Interviewer: The target is an N-acetylmuramoyl-L-alanine amidase from Clostridia, possibly just one domain of it: MKRLYPRYIVIHHTAGFDVSALTINRYHAERGFGITISSPRPLVAEYVRRGFKQVAGGVIVSIGYHYLIRADGTIEKGRPEFSQGAHCKAQNMNFRSIGVALTGNFDSRDNPRGAKGHMVPTSEQMAALRELVFYLMEVYQISSDQVIGHKSVKNAATSCPGNRFEFKV

The starting design is a nanobody: QLQLVESGGGLVQAGGSMRLSCAASGFYFIPSYGWHRQAPGKQRELVAKIIVRDTDYDDSVKGRFTISRDNTKNTVYLQMNSLKVEDTAVYYCAARVRTRGGYSEYWGQGTQVTVSS

Predicted structure:
């Protein structure tokens, strides 16, 4: 298993409708992001109970984000924090950042009328994001200038998390 | 649903030590935990809380009790040293969790701690 060494928090939108981490997990499985988690056994059992695919010796976890923030502000855990992400290849961020995604599509060009999900982060999502970011900054000793949107990662070549998203620590 | 299961309680002599554990199930982000206690005929009272890494204690236990957490195990602990008879109570762990656009507080079933003289 490839370990995560968090130095950054990278913020994303899912660019889609408000769906569960299990649904995002299915989308990311089709992209080949799956890893097998075999320990600790209580964690494997929790993923299986949650509906992730059980295999011999473990569970397959494909969601590339470590956290998903639903439209109502619910924070769902995704990929285990000790594992490398599958959310940002640029600048080796998959190896050194925690990926946090908000459901929705906050890009005005891609989603001008809301056909691809809610257009603006909800107030509940922004409150949840702030609380989660402060928690992660304290746990991992991450400074405010290391909390960045996906598009702000050098050479990321993306509009994620969209121009309607704005967040400052 | 989030479930909290306390363990580690029992009988201990005054002056002794005991460690309580509370394991949280589920995949919720848990920003804070607390330990509460309820002695017979008394109201439940907060003993210790931990918000992220910041700890706070009731004056009656400062210097004797330590709250800590292990996020890899979704577990919160209460280390209790220099125990007194007046520490006898049912000890409950609580977790404050952000769900459904707000906060919900979940409680364990409690574990009995009895301090004998």

How does it sit?

Designer: Every pose and binding effect here is computed, not measured. With each chain numbered sequentially, binder Phe29 in CDR1 rests against target Ile75, Glu131, Leu132 and Tyr135. In CDR3, Arg98 lies along target Ile75 and Ala128 and forms a salt bridge with Glu131. That glutamate also meets binder Pro31 and hydrogen-bonds to binder Tyr103, while framework Asn71 touches target Tyr135.

Interviewer: Each round modifies the best design so far, the template. What comes of p.Ile30Val/p.Val52Ala/p.Arg100Ser?

Designer: Predicted binding is about level, so the template stays. Binder Ile30 and Val52 have no consistent target contact, and Arg100 only brushes target Thr74, so there may be little to lose. The variant's own pose is uncertain.

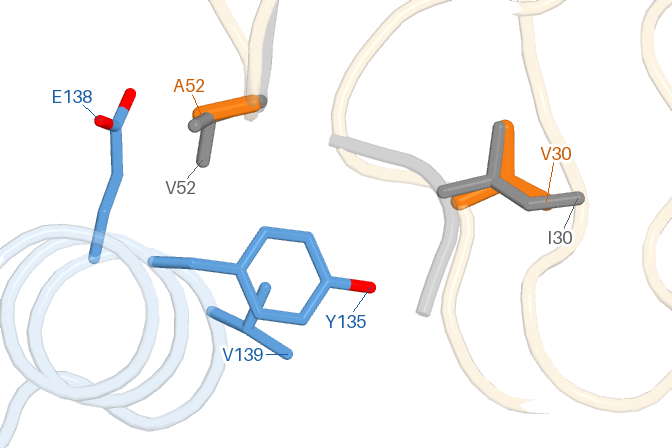
The changes p.Val52Ala/p.Ile30Val are overlaid on the earlier pose, with old side chains gray, new ones orange, and target Tyr135, Glu138 and Val139 blue. Each close-up shows one of several predicted models, with close polar atoms joined by dashes; the text counts only contacts that most of the models share.

Interviewer: And p.Phe29Leu/p.Arg98Val?

Designer: A predicted loss, and the variant cannot be placed reliably. Leucine offers less surface than the ring lying against target Ile75, Leu132 and Tyr135, and valine cannot form the salt bridge to target Glu131. Either could be responsible.

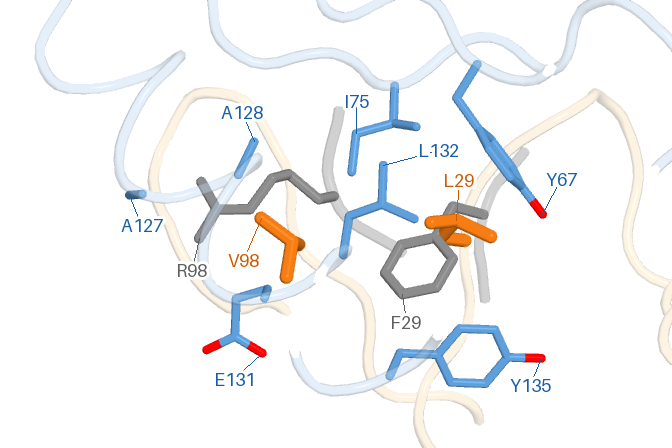
The changes p.Phe29Leu/p.Arg98Val are shown with target Ile75, Ala128, Glu131, Leu132 and Tyr135.

Interviewer: What about p.Phe27His/p.Pro31Ile/p.Ile51Tyr?

Designer: That brings a predicted gain and becomes the template. Where binder Phe27 had no stable partner, His27 lies against target Arg50 and Glu76, and its backbone hydrogen-bonds to that of target Lys77. Binder Ile31 keeps the contact with target Glu131, which Tyr51 now grazes.

The neighbors adjust too. Binder Tyr28 meets target Thr74, while binder Phe29 trades target Glu131 for Tyr67 and bonds backbone to backbone with Ile75. CDR1 seems to settle along the target's strand, though no single change can take the credit.

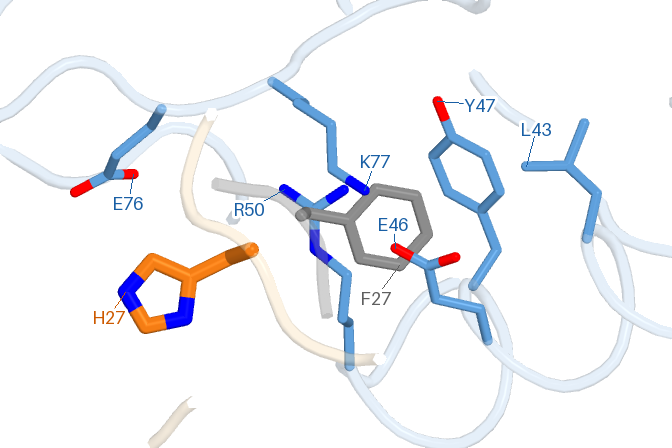
The change p.Phe27His is shown with target Arg50, Glu76 and Lys77.

Interviewer: How does p.Tyr51Ile/p.Val52Ala/p.Asp56Tyr fare?

Designer: The prediction hardly moves, and the template stands. Binder position 51 swaps a faint contact with target Glu131 for one with Glu138. Position 52, now at the interface, meets target Tyr135 and Glu138 as either valine or alanine. Neither residue at 56 steadily engages the target.

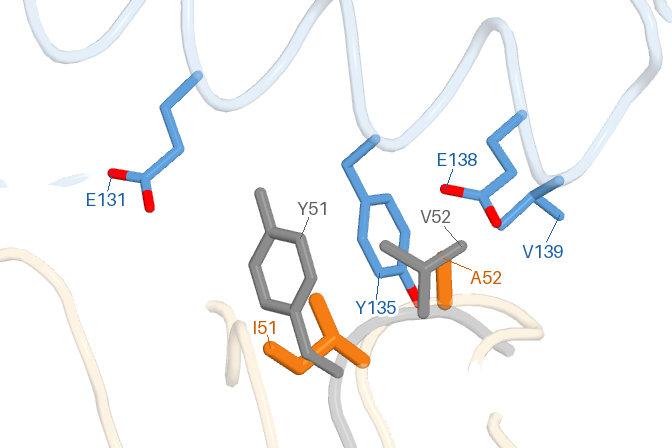
The changes p.Val52Ala/p.Tyr51Ile appear with target Glu131, Tyr135, Glu138 and Val139.

Interviewer: And p.His27Phe/p.Thr99Val?

Designer: No real predicted difference, so neither is kept. Binder Phe27 reproduces histidine's contacts. Val99 rests on target Thr74, where threonine skimmed both it and Asp72, while binder Arg100 loses a salt bridge to that aspartate. These shifts may offset each other.

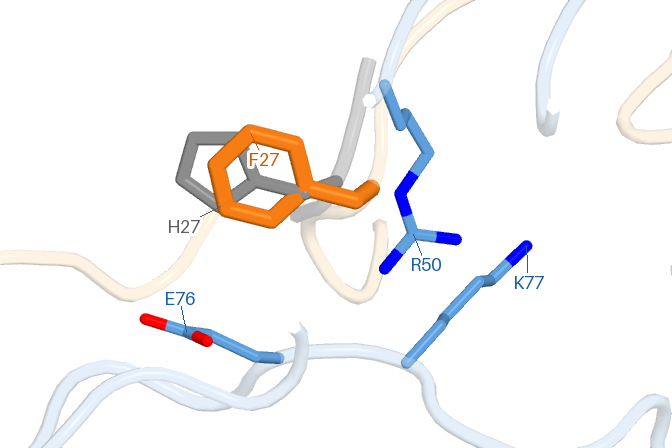
The change p.His27Phe appears with target Arg50, Glu76 and Lys77.

Interviewer: What does p.Arg98Gln do?

Designer: It causes a large predicted loss, leaving no dependable pose. Arginine lays its long stem across target Ile75, Ala127 and Ala128 and pairs its charge with Glu131. Glutamine is shorter and neutral, so it probably cannot do both jobs.

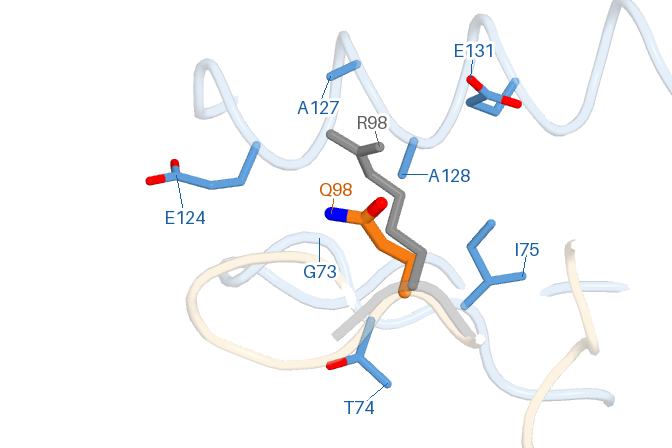
The change p.Arg98Gln is drawn with target Ile75, Ala127, Ala128 and Glu131.

Interviewer: What about p.Gly26Glu/p.Val52Met/p.Arg98Thr?

Designer: Again the predicted loss is large and the placement uncertain. Removing binder Arg98 could be enough. But the round also replaces Gly26, whose backbone bonds to target Lys77, and lengthens the side chain beside target Tyr135 and Glu138, so the causes cannot be separated.

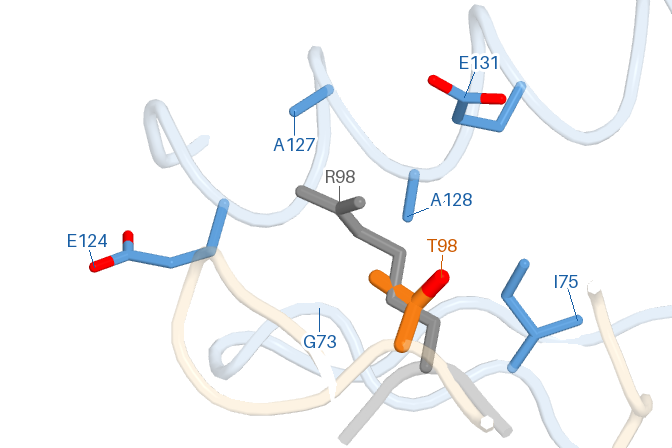
The change p.Arg98Thr is drawn with target Ile75, Ala127, Ala128 and Glu131.

Interviewer: And p.Arg98Met?

Designer: Another large predicted loss, without a trustworthy pose. Methionine is long and hydrophobic, and might mimic arginine's stem against target Ile75, but it has no charge for Glu131. Nonpolar contact alone seems insufficient here.

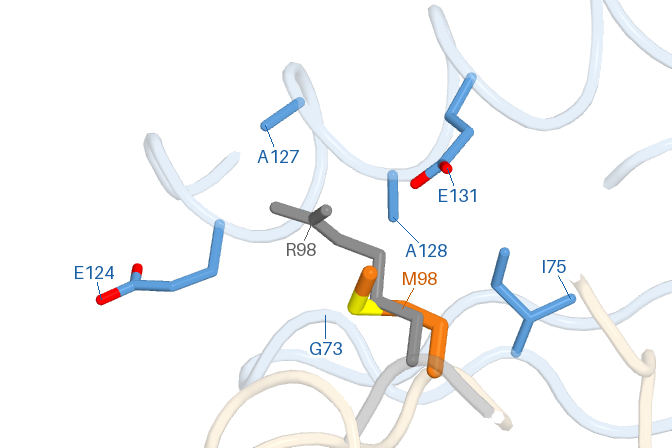
The change p.Arg98Met is overlaid on the earlier pose with target Ile75, Ala128 and Glu131.

Interviewer: What happens with p.Val52Ala?

Designer: It gives a predicted gain and joins the template. Alanine keeps valine's contacts with target Tyr135 and Glu138, and binder Tyr51 now reaches that tyrosine too. The smaller side chain may let CDR2 sit closer to the target helix. Earlier rounds containing this change came out level, so its companions or the setting may have masked the benefit.

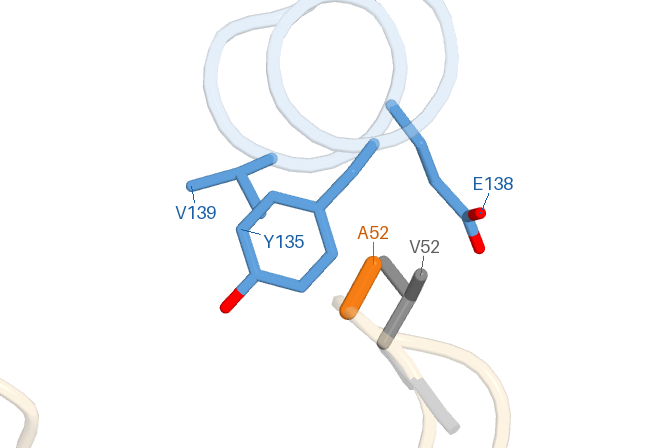
The change p.Val52Ala is shown with target Tyr135, Glu138 and Val139.

Interviewer: How about p.Thr99Ser/p.Arg100Asn?

Designer: The pair is carried forward with a predicted gain. Binder Ser99, like threonine, only skims target Asp72 and Thr74. Asn100 does likewise, where arginine leaned on the aspartate, and binder Arg53 loses a hydrogen bond to the backbone of target Val139. These contacts don't explain the gain.

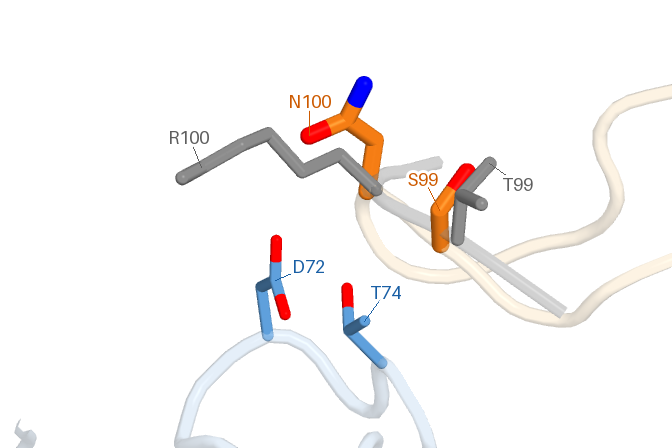
The changes p.Thr99Ser/p.Arg100Asn are shown with target Asp72 and Thr74.

Interviewer: And p.Gly26Trp/p.Gly101Lys?

Designer: A large loss is predicted, and the pose becomes unreliable. In the template, binder Gly26 hydrogen-bonds through its backbone to target Glu46 and Lys77, and binder Gly101 to the backbone of target Asp72. Glycine permits close approaches and unusual backbone angles, which a bulky replacement at either site might prevent.

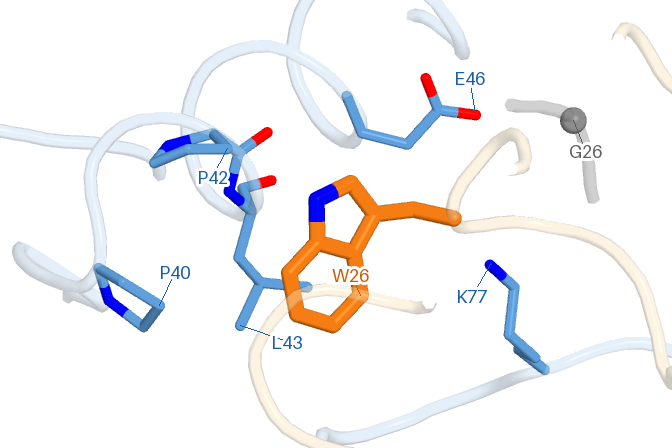
The change p.Gly26Trp is overlaid on the earlier pose with target Pro40, Leu43, Glu46 and Lys77.

Interviewer: What does p.His27Tyr do?

Designer: Predicted binding holds about steady, and histidine stays. Tyrosine keeps the contacts with target Arg50, Glu76 and Lys77, so the site appears to accept another polar ring. Binder Gly26 loses its bond to target Glu46 at no evident net cost.

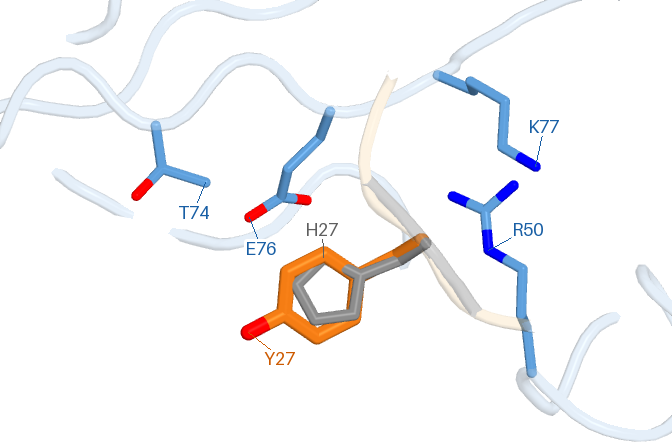
The change p.His27Tyr appears with target Arg50, Thr74, Glu76 and Lys77.

Interviewer: What about p.Phe29Tyr/p.Ile31His/p.Arg98Lys?

Designer: The predicted loss is large, with no clear placement. Tyrosine adds a hydroxyl to a ring lodged among target Tyr67, Ile75, Leu132 and Tyr135, a largely nonpolar setting. Histidine replaces isoleucine against target Glu131. Lysine keeps the positive charge but lacks arginine's reach and forked hydrogen-bonding tip. Any of these might matter.

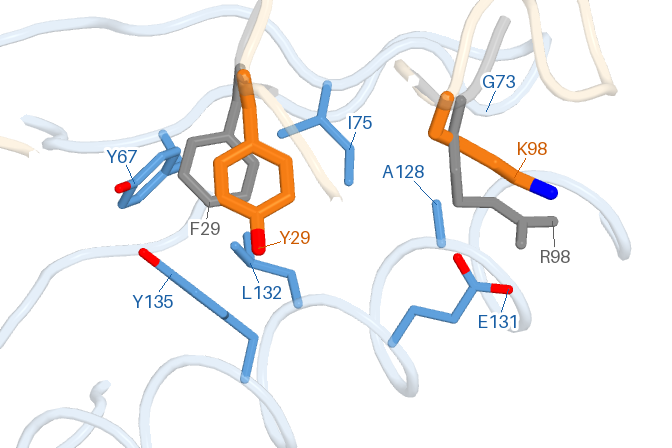
The changes p.Phe29Tyr/p.Arg98Lys appear with target Tyr67, Ile75, Glu131, Leu132 and Tyr135.

Interviewer: And p.Tyr51Phe?

Designer: This yields a predicted gain and a new template. Binder Tyr51 rested against target Tyr135, whereas phenylalanine also reaches Glu131 and Phe134. Without a hydroxyl that needs water or a bonding partner, the ring can plausibly nestle further into the helix's aromatic patch.

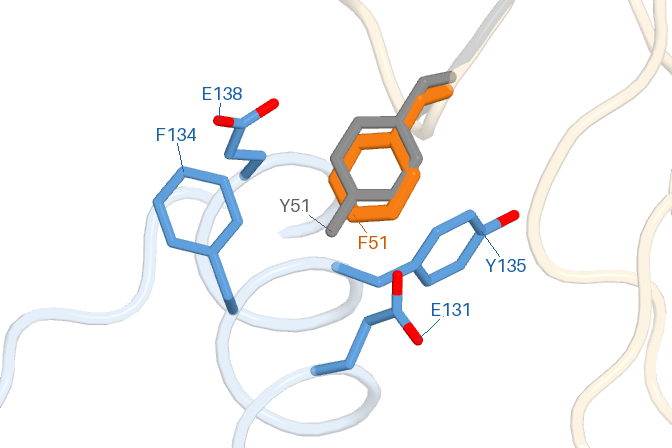
The change p.Tyr51Phe is drawn with target Glu131, Phe134, Tyr135 and Glu138.

Interviewer: How does p.His27Phe fare on this template?

Designer: It comes out as a predicted loss. The contacts with target Arg50, Glu76 and Lys77 persist. Elsewhere, binder Ile31 reaches target Tyr135, and binder Arg98 and Asn100 add backbone hydrogen bonds to target Ile75 and Thr74 respectively, but framework Arg69 loses its hydrogen bond to target Tyr135. That mixture gives no clear explanation. A polar ring may suit the charged neighbors better, though phenylalanine came out level earlier alongside p.Thr99Val, so context seems to matter.

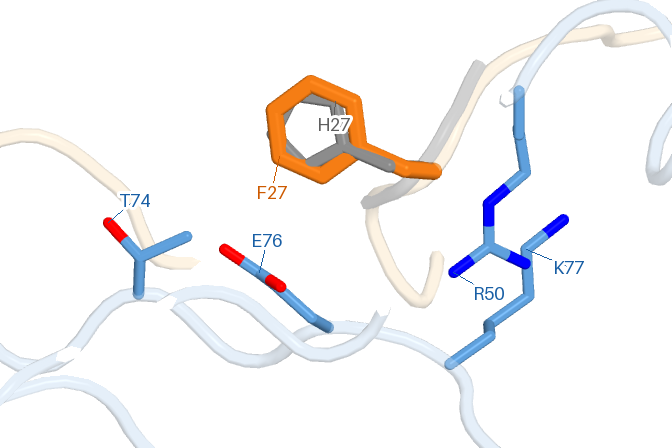
The change p.His27Phe is drawn with target Arg50, Thr74, Glu76 and Lys77.

Interviewer: And p.His27Phe/p.Arg53Leu/p.Asp54Asn?

Designer: Here the predicted loss is large. Binder Phe27 again keeps histidine's contacts. Leu53 retains arginine's contact with target Glu138 but loses Val139, while binder Asn54 turns a like-charge encounter with target Glu138 into a hydrogen bond. Although that looks helpful, the CDR2 pair seems to deepen the loss seen with p.His27Phe alone, perhaps because arginine's length and charge suit this acidic spot.

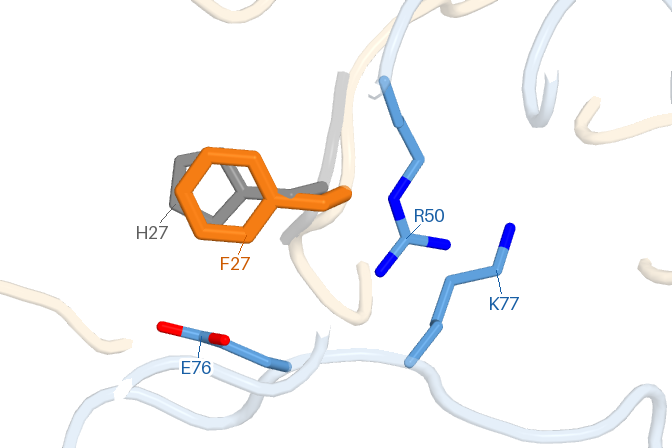
The change p.His27Phe is shown with target Arg50, Glu76 and Lys77.

Interviewer: Which design is best overall?

Designer: The one carrying p.Phe27His/p.Pro31Ile/p.Ile51Phe/p.Val52Ala/p.Thr99Ser/p.Arg100Asn. It shows a large predicted gain over the start, with a confidently modelled interface.

Its sequence is: QLQLVESGGGLVQAGGSMRLSCAASGHYFIISYGWHRQAPGKQRELVAKIFARDTDYDDSVKGRFTISRDNTKNTVYLQMNSLKVEDTAVYYCAARVRSNGGYSEYWGQGTQVTVSS

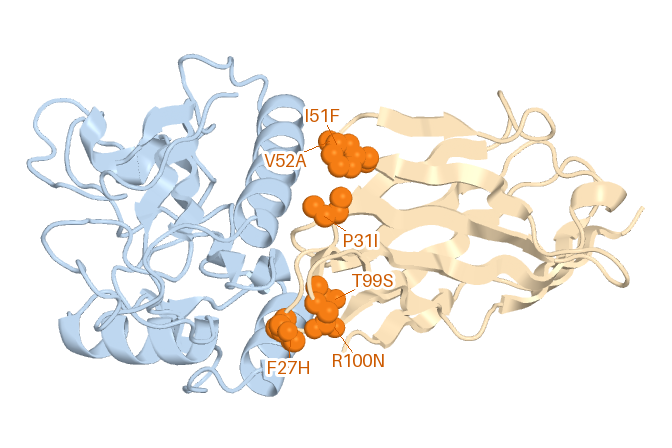
The final complex has the target in pale blue and the binder in pale orange, with side chains that differ from the start as orange spheres.

Interviewer: So what does this target want from a binder?

Designer: The predictions favor arginine at binder position 98, spanning target Ile75, Ala127 and Ala128 and pairing with Glu131, which binder Ile31 and Tyr103 also engage. They favor a CDR1 backbone bonded to target Ile75 and Lys77, with binder Phe29 in the nonpolar patch and histidine or tyrosine at 27. Against the target helix bearing Phe134, Tyr135 and Glu138, they prefer phenylalanine at binder 51, a small alanine at 52 and possibly arginine at 53. Short polar residues at binder 99 and 100 do well as a pair.

They argue most clearly against replacing binder Arg98, and against phenylalanine at 27 in the final setting. Replacing binder Phe29 or adding bulk at Gly26 or Gly101 also looks risky, though that evidence comes only from combined changes.